# A minibinder interface with an XRE family regulator

Target, an XRE family transcriptional regulator from Hyphomicrobiales, possibly a single domain of it: MLHVTEEPIHPGCVLFDDFIADFGLTFDQVAADTGIERAALDGLQYGHGAITAEIALRLARYFSTTPEFWLNLQRTYDLALASKTATGIDQIRPVAAA

Starting design, an 85-residue minibinder: SIVVKRKKRKLRHWLDNVVASYEEGKVSEEFKNEVMDVYDEIMAISDEDLELVNEKIKELIRIFKKYGTVLDWIIPLLERLLAQN

Modelled complex:
Amino acid sequence: MLHVTEEPIHPGCVLFDDFIADFGLTFDQVAADTGIERAALDGLQYGHGAITAEIALRLARYFSTTPEFWLNLQRTYDLALASKTATGIDQIRPVAAA
Amino acid sequence: SIVVKRKKRKLRHWLDNVVASYEEGKVSEEFKNEVMDVYDEIMAISDEDLELVNEKIKELIRIFKKYGTVLDWIIPLLERLLAQN
């Protein structure tokens, strides 16, 4: 099953636009309060790196979300990117064609 | 308007979680259908009709509160979105 949105959005963009900027926070503030390395936050802002499970736990605690919210954004992005770049998938035959 | 377009973009990002949660068995089909029906209505509203979009966002909030799911953390996001005009 492919969960491709029309414009796949890196989860870092959601973090920045919907949370950090929307709540009026600075990156230094978020890094200090969550323990996430500033360099990791910088990378996420520019669409680099990934929301790891540990980052998801820290963001969920900080912003009062679930960790799954962050991981689902990452999963959706990863699937969208892989769907555009991977080759040979159509050639795989399902093991039990029911 | 750019405000309505921004609200629609945020809703798309957030409400993907409703479908995902249904596929994982964490929320009911009734909840998922009610949310997604209102979402589809919002996406069909003209980008110039902020008032109607906001009324539908209020309806989303009512649906989330009615069911009381593991997705209740989305409610404050919807309330902030409603205030962004």

The site on the target includes two helical stretches, one bearing V14, D17, D18, F19, D22 and F23, the other F69, N72, L73, R75 and T76. Target loops add residues such as L2, E6, I9, T65 and T66.

Every structure here, and every gain, loss or lack of change in binding, is estimated by computation and not measured. Each candidate mutates the running best and is compared with it. That role initially falls to the starting design, which has no reliable placement on the target. Residues below belong to the binder unless labelled as the target's.

## Helices 1 and 4 of the binder

The first candidate combines A20→R in helix 1 with W73→Y in helix 4, and predicted affinity decreases. A methyl group becomes a long cation, and an indole becomes a smaller phenol. Neither change can be blamed alone, and neither design has trustworthy contacts.

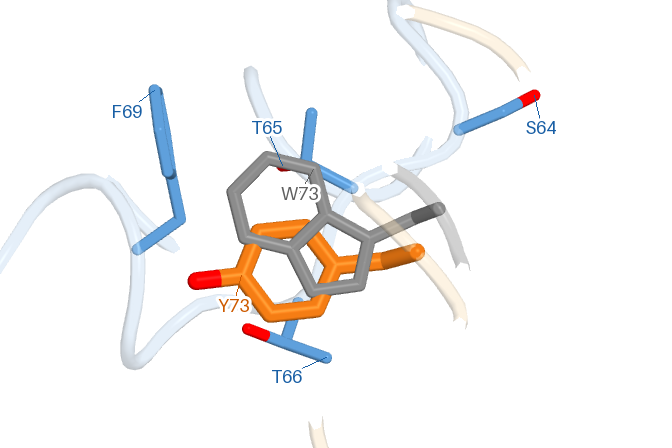
W73→Y with target S64, T65, T66 and F69, showing the old side chain in gray, the new in orange and target residues in blue. The close-ups each come from a single predicted structure, whose polar contacts are dashed; the text counts only contacts that most of the models share.

Pairing N17→H with E24→Y, both in helix 1, is predicted to impair binding. Rings replace an amide and a carboxylate, but the binder's position remains too uncertain to say what they meet.

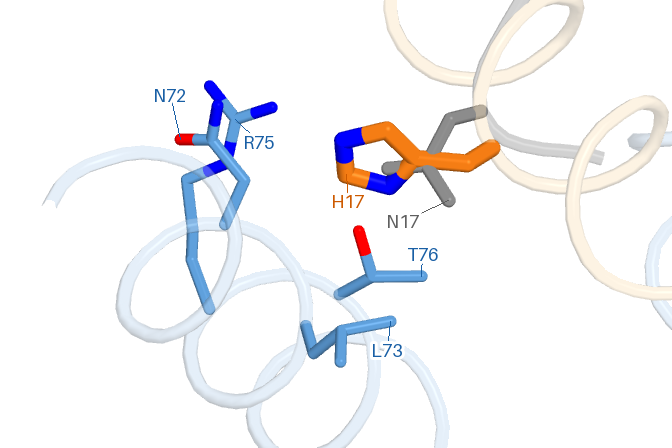
N17→H with target N72, L73, R75 and T76, the old binder overlaid on the new pose.

R12→H, also in helix 1, is expected to reduce affinity. Histidine lacks arginine's reach and is mostly uncharged, though no specific lost contact can be identified.

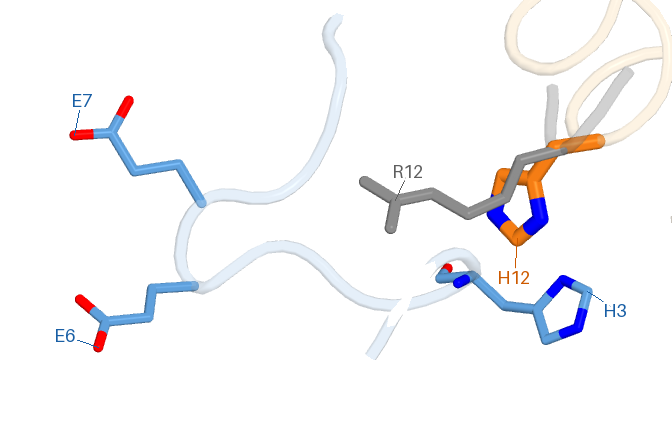
R12→H with target H3, E6 and E7.

In helix 4, R80→K is predicted to destabilize the complex. The positive charge survives, so arginine's length or flat guanidinium group may matter.

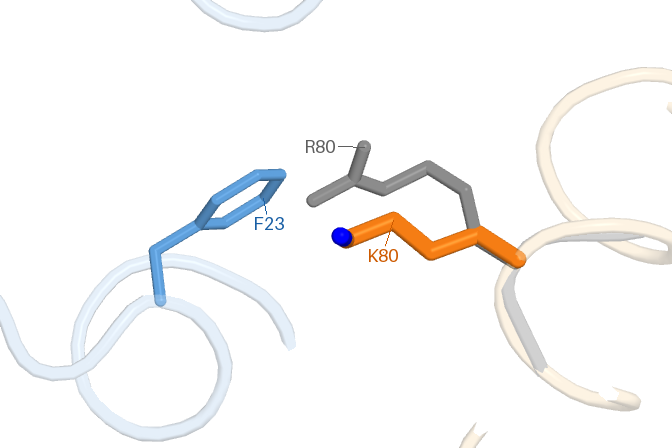
R80→K with target F23, the old binder overlaid on the new pose.

With A20→K in helix 1, predicted affinity decreases. Both candidates with a long cation here fare worse, which suggests that bulk or charge is unwelcome, although only this one isolates the position.

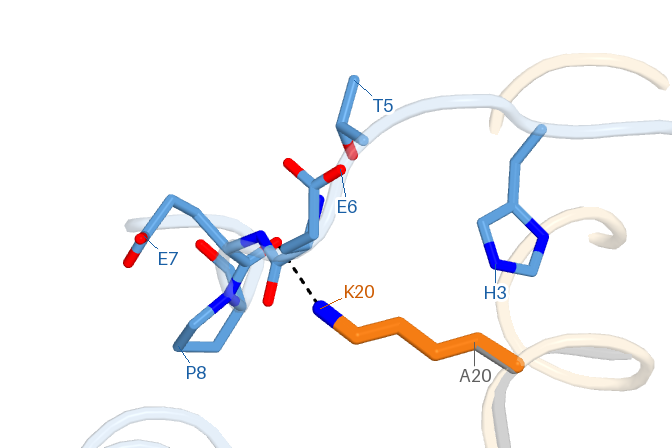
A20→K with target H3, E6 and E7, the old binder overlaid on the new pose.

Together, V70→T in a loop and L77→V in helix 4 are predicted to impair binding. One adds a hydroxyl and the other shortens a side chain. Both remove nonpolar surface, and their effects cannot be separated.

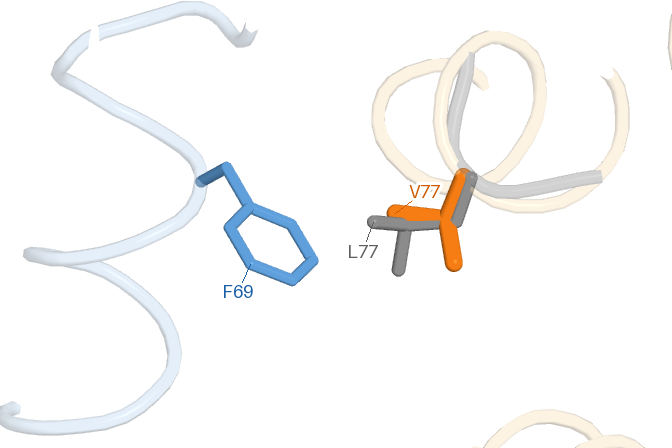
L77→V with target F69, the old binder overlaid on the new pose.

W14→F in helix 1 is expected to reduce affinity. Phenylalanine stays aromatic but gives up ring area and the indole NH, a hydrogen-bond donor.

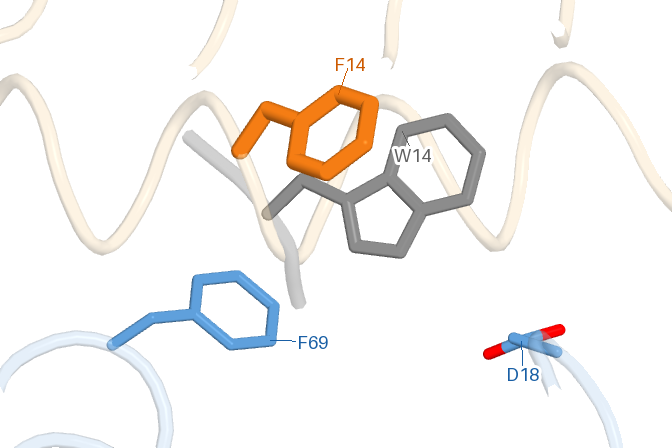
W14→F with target D18 and F69.

Farther along that helix, E23→Y is predicted to destabilize the complex. A bulky neutral ring replaces a negative charge, and either difference could be responsible.

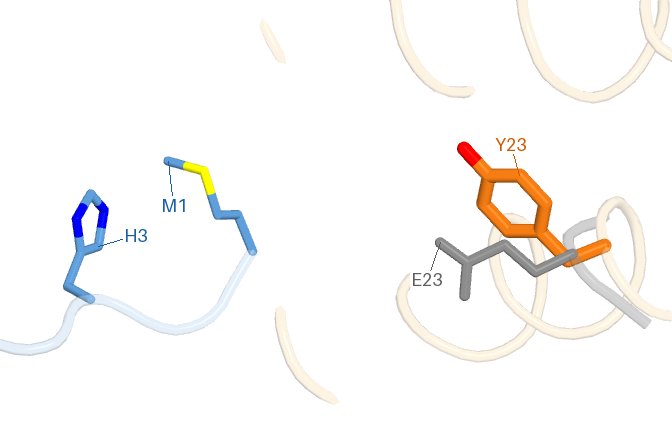
E23→Y with target M1 and H3.

The next candidate carries W14→Y, and predicted affinity decreases. Tyrosine can donate a hydrogen bond, yet like phenylalanine it falls short, so tryptophan's size or donor geometry may count.

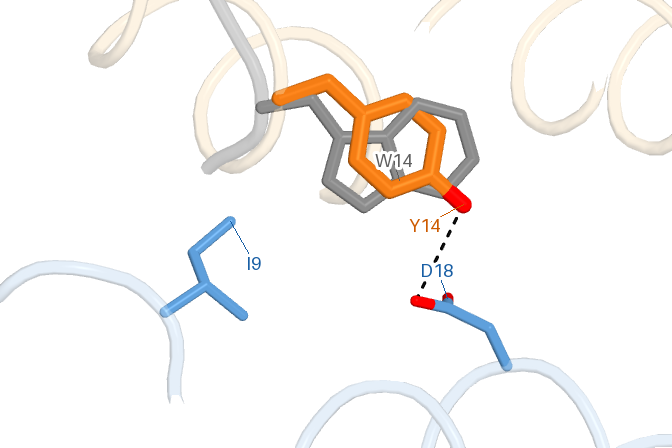
W14→Y with target I9 and D18, the old binder overlaid on the new pose.

Combining R9→E and R12→A is predicted to impair binding. Helix 1 loses two positive charges and gains a negative one, plausibly a poor match for an acidic site. As with all the candidates so far, the pose is too uncertain for contacts to supply a reason, and the starting design remains the running best.

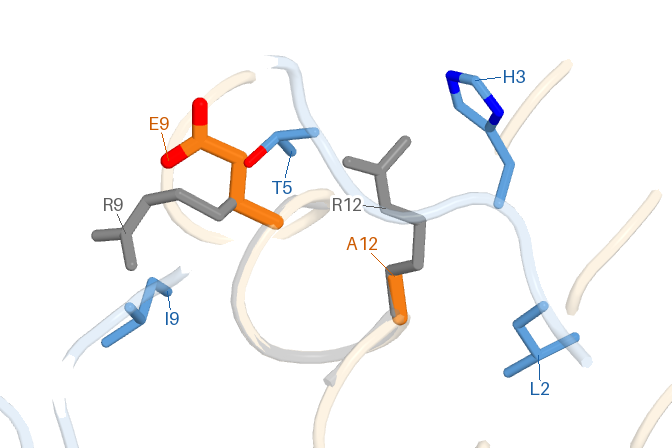
R9→E and R12→A with target L2, H3, T5 and I9, the old binder overlaid on the new pose.

With D16→I and E24→Q, both in helix 1, predicted affinity increases greatly. The binder now takes a well-defined position, in which I16 rests against target T76 and Q24 forms a hydrogen bond with target N72.

Isoleucine offers nonpolar surface where aspartate would be costly to bury, and glutamine can donate hydrogen bonds as well as accept them. Removing two negative charges may also ease repulsion from the target's acidic residues. The credit belongs to the pair, and both mutations enter the running best.

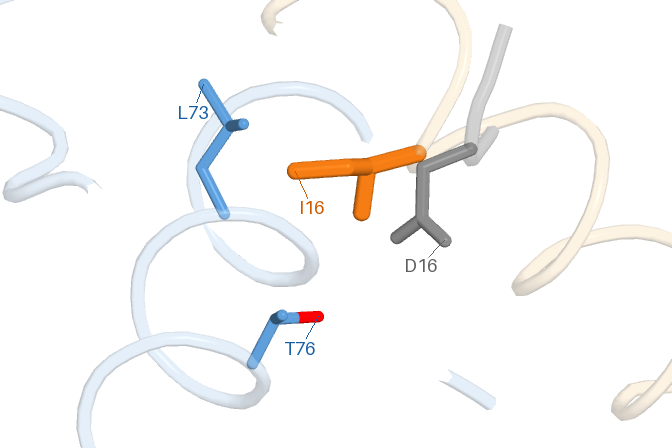
D16→I with target L73 and T76.

## Around target D17, D18 and D22

H13→R in helix 1 is expected to reduce affinity. H13 nestles against target I9, V14 and D18 and hydrogen-bonds to the last of these. R13 still touches target I9 and V14 and makes salt bridges with target D17 and D18, but the histidine's fit against D18 is gone, and binder R12 loses its packing against target I9. A compact ring seems worth more here than added charge pairs, and H13 stays.

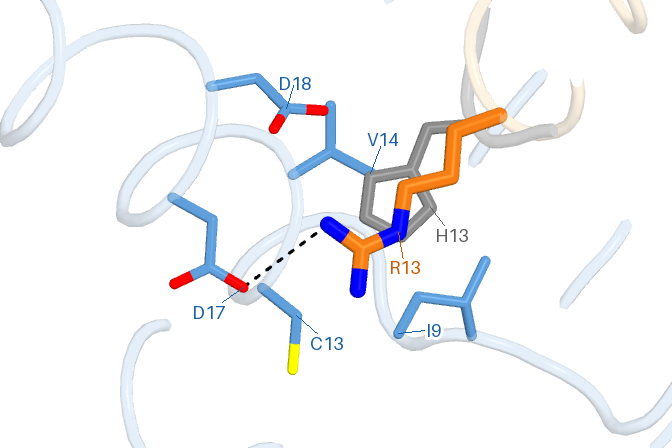
H13→R with target I9, V14, D17 and D18.

Q84→Y, in the C-terminal loop, leaves predicted affinity about the same. Glutamine's hydrogen bond to target D22 disappears, and tyrosine finds no lasting partner. Meanwhile, binder K10 trades packing against target D18 for a salt bridge with it and gains a hydrogen bond to the backbone of target D17. These changes may offset one another, and the mutation is not kept.

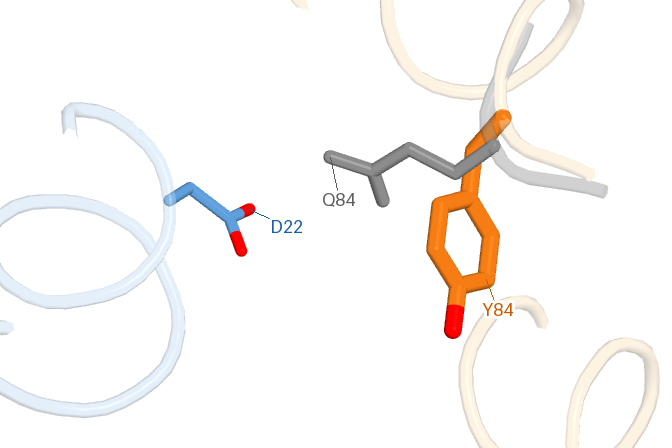
Q84→Y with target D22.

R9→K in helix 1 is predicted to improve binding. Arginine only grazes target D17, whereas lysine forms a salt bridge with it, and binder R12 gains another with target E6. Since net charge is unchanged, the likely explanation is geometry: the shorter side chain may place its charge more comfortably. K9 joins the running best.

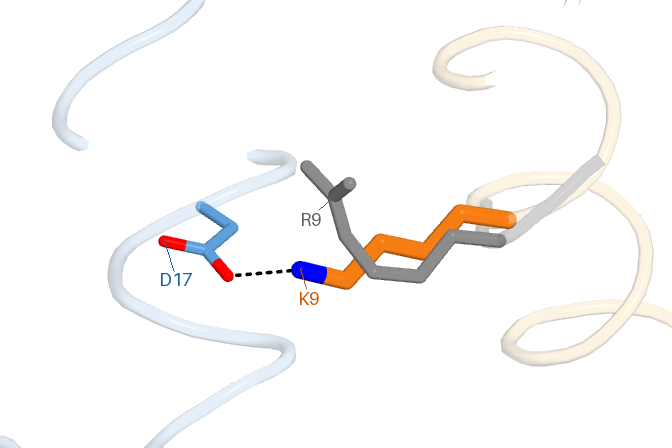
R9→K with target D17.

## Around target F69 and N72

Made together in helix 1, L15→F and A20→G are predicted to destabilize the complex. L15 has no persistent target contact, and F15 merely brushes target L2. A20 sits against target N72, while G20 has only a glancing contact with target R75. Binder R12 also loses its packing against target E6 and a hydrogen bond to the backbone of target E7. Glycine removes a methyl group and tends to loosen helices, but the bulkier phenylalanine could also contribute. Neither is retained.

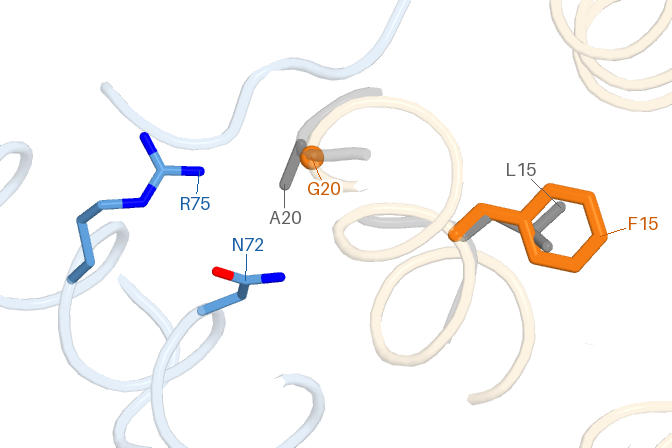
A20→G and L15→F with target N72 and R75.

In helix 4, W73→H is expected to enhance affinity. Both rings lie against target T65, T66 and F69, so those contacts alone do not explain the gain. Binder N17 newly packs against target N72, hinting that the smaller ring lets helix 1 settle more snugly. H73 is carried forward.

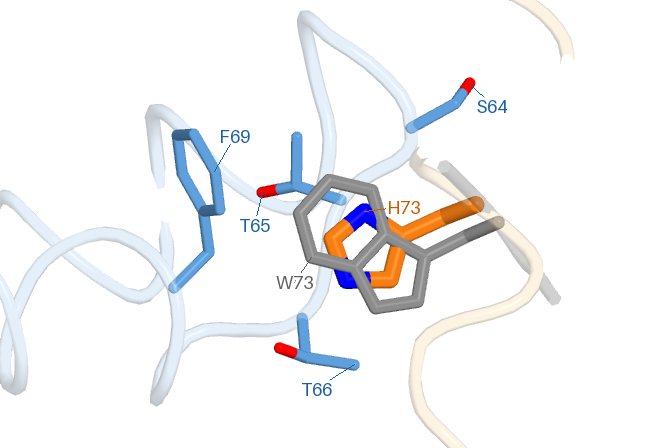
W73→H with target S64, T65, T66 and F69.

With Q24→A in helix 1, predicted affinity decreases. Alanine cannot make glutamine's hydrogen bond to target N72 and finds no stable substitute. Distant contacts go too: the K9 salt bridge to target D17, R12 packing against target I9, and the H13 hydrogen bond to target D18. Q24 may therefore help hold the whole helix in place, and it stays.

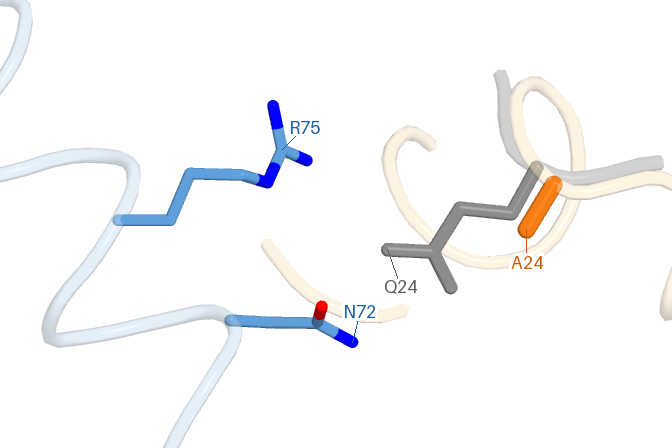
Q24→A with target N72 and R75.

## The whole interface

The best design overall carries R9→K, D16→I, E24→Q and W73→H. Its interface is modelled with confidence, and its predicted affinity is far above that of the start.

Final sequence: SIVVKRKKKKLRHWLINVVASYEQGKVSEEFKNEVMDVYDEIMAISDEDLELVNEKIKELIRIFKKYGTVLDHIIPLLERLLAQN

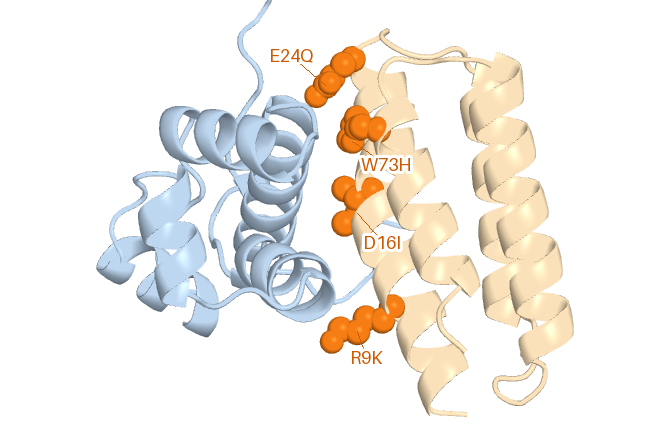
The final complex, with the target in pale blue, the binder in pale orange and side chains that differ from the start as orange spheres.

The predictions favor an interface carried mainly by helix 1. Its early turns offer positive charges, with K9, K10 and R12 pairing with target D17, D22 and E6, respectively. Next come rings that can hydrogen-bond: H13 and W14 both engage target D18 while covering nonpolar surface. Farther along, hydrophobic I16 meets target L73 and T76, small A20 and the amides N17 and Q24 gather around target N72, and acidic E23 pairs with target R75.

Around that helix, V19 and the helix 2 residues M36 and Y39 offer nonpolar surface to target L2. Helix 4 covers the target's phenylalanines, with compact H73 on F69, L77 on F19 and R80 on F23. The hydrogen bond from Q84 appears dispensable.

As single changes, the predictions disfavor arginine at 13 and alanine at 24. In designs without a settled pose, they also disfavor histidine at 12, smaller aromatics at 14, lysine at 20 or 80, and tyrosine at 23. They argue against keeping acids at both 16 and 24, and suggest that positive charge suits this acidic site where the side chain's shape also fits.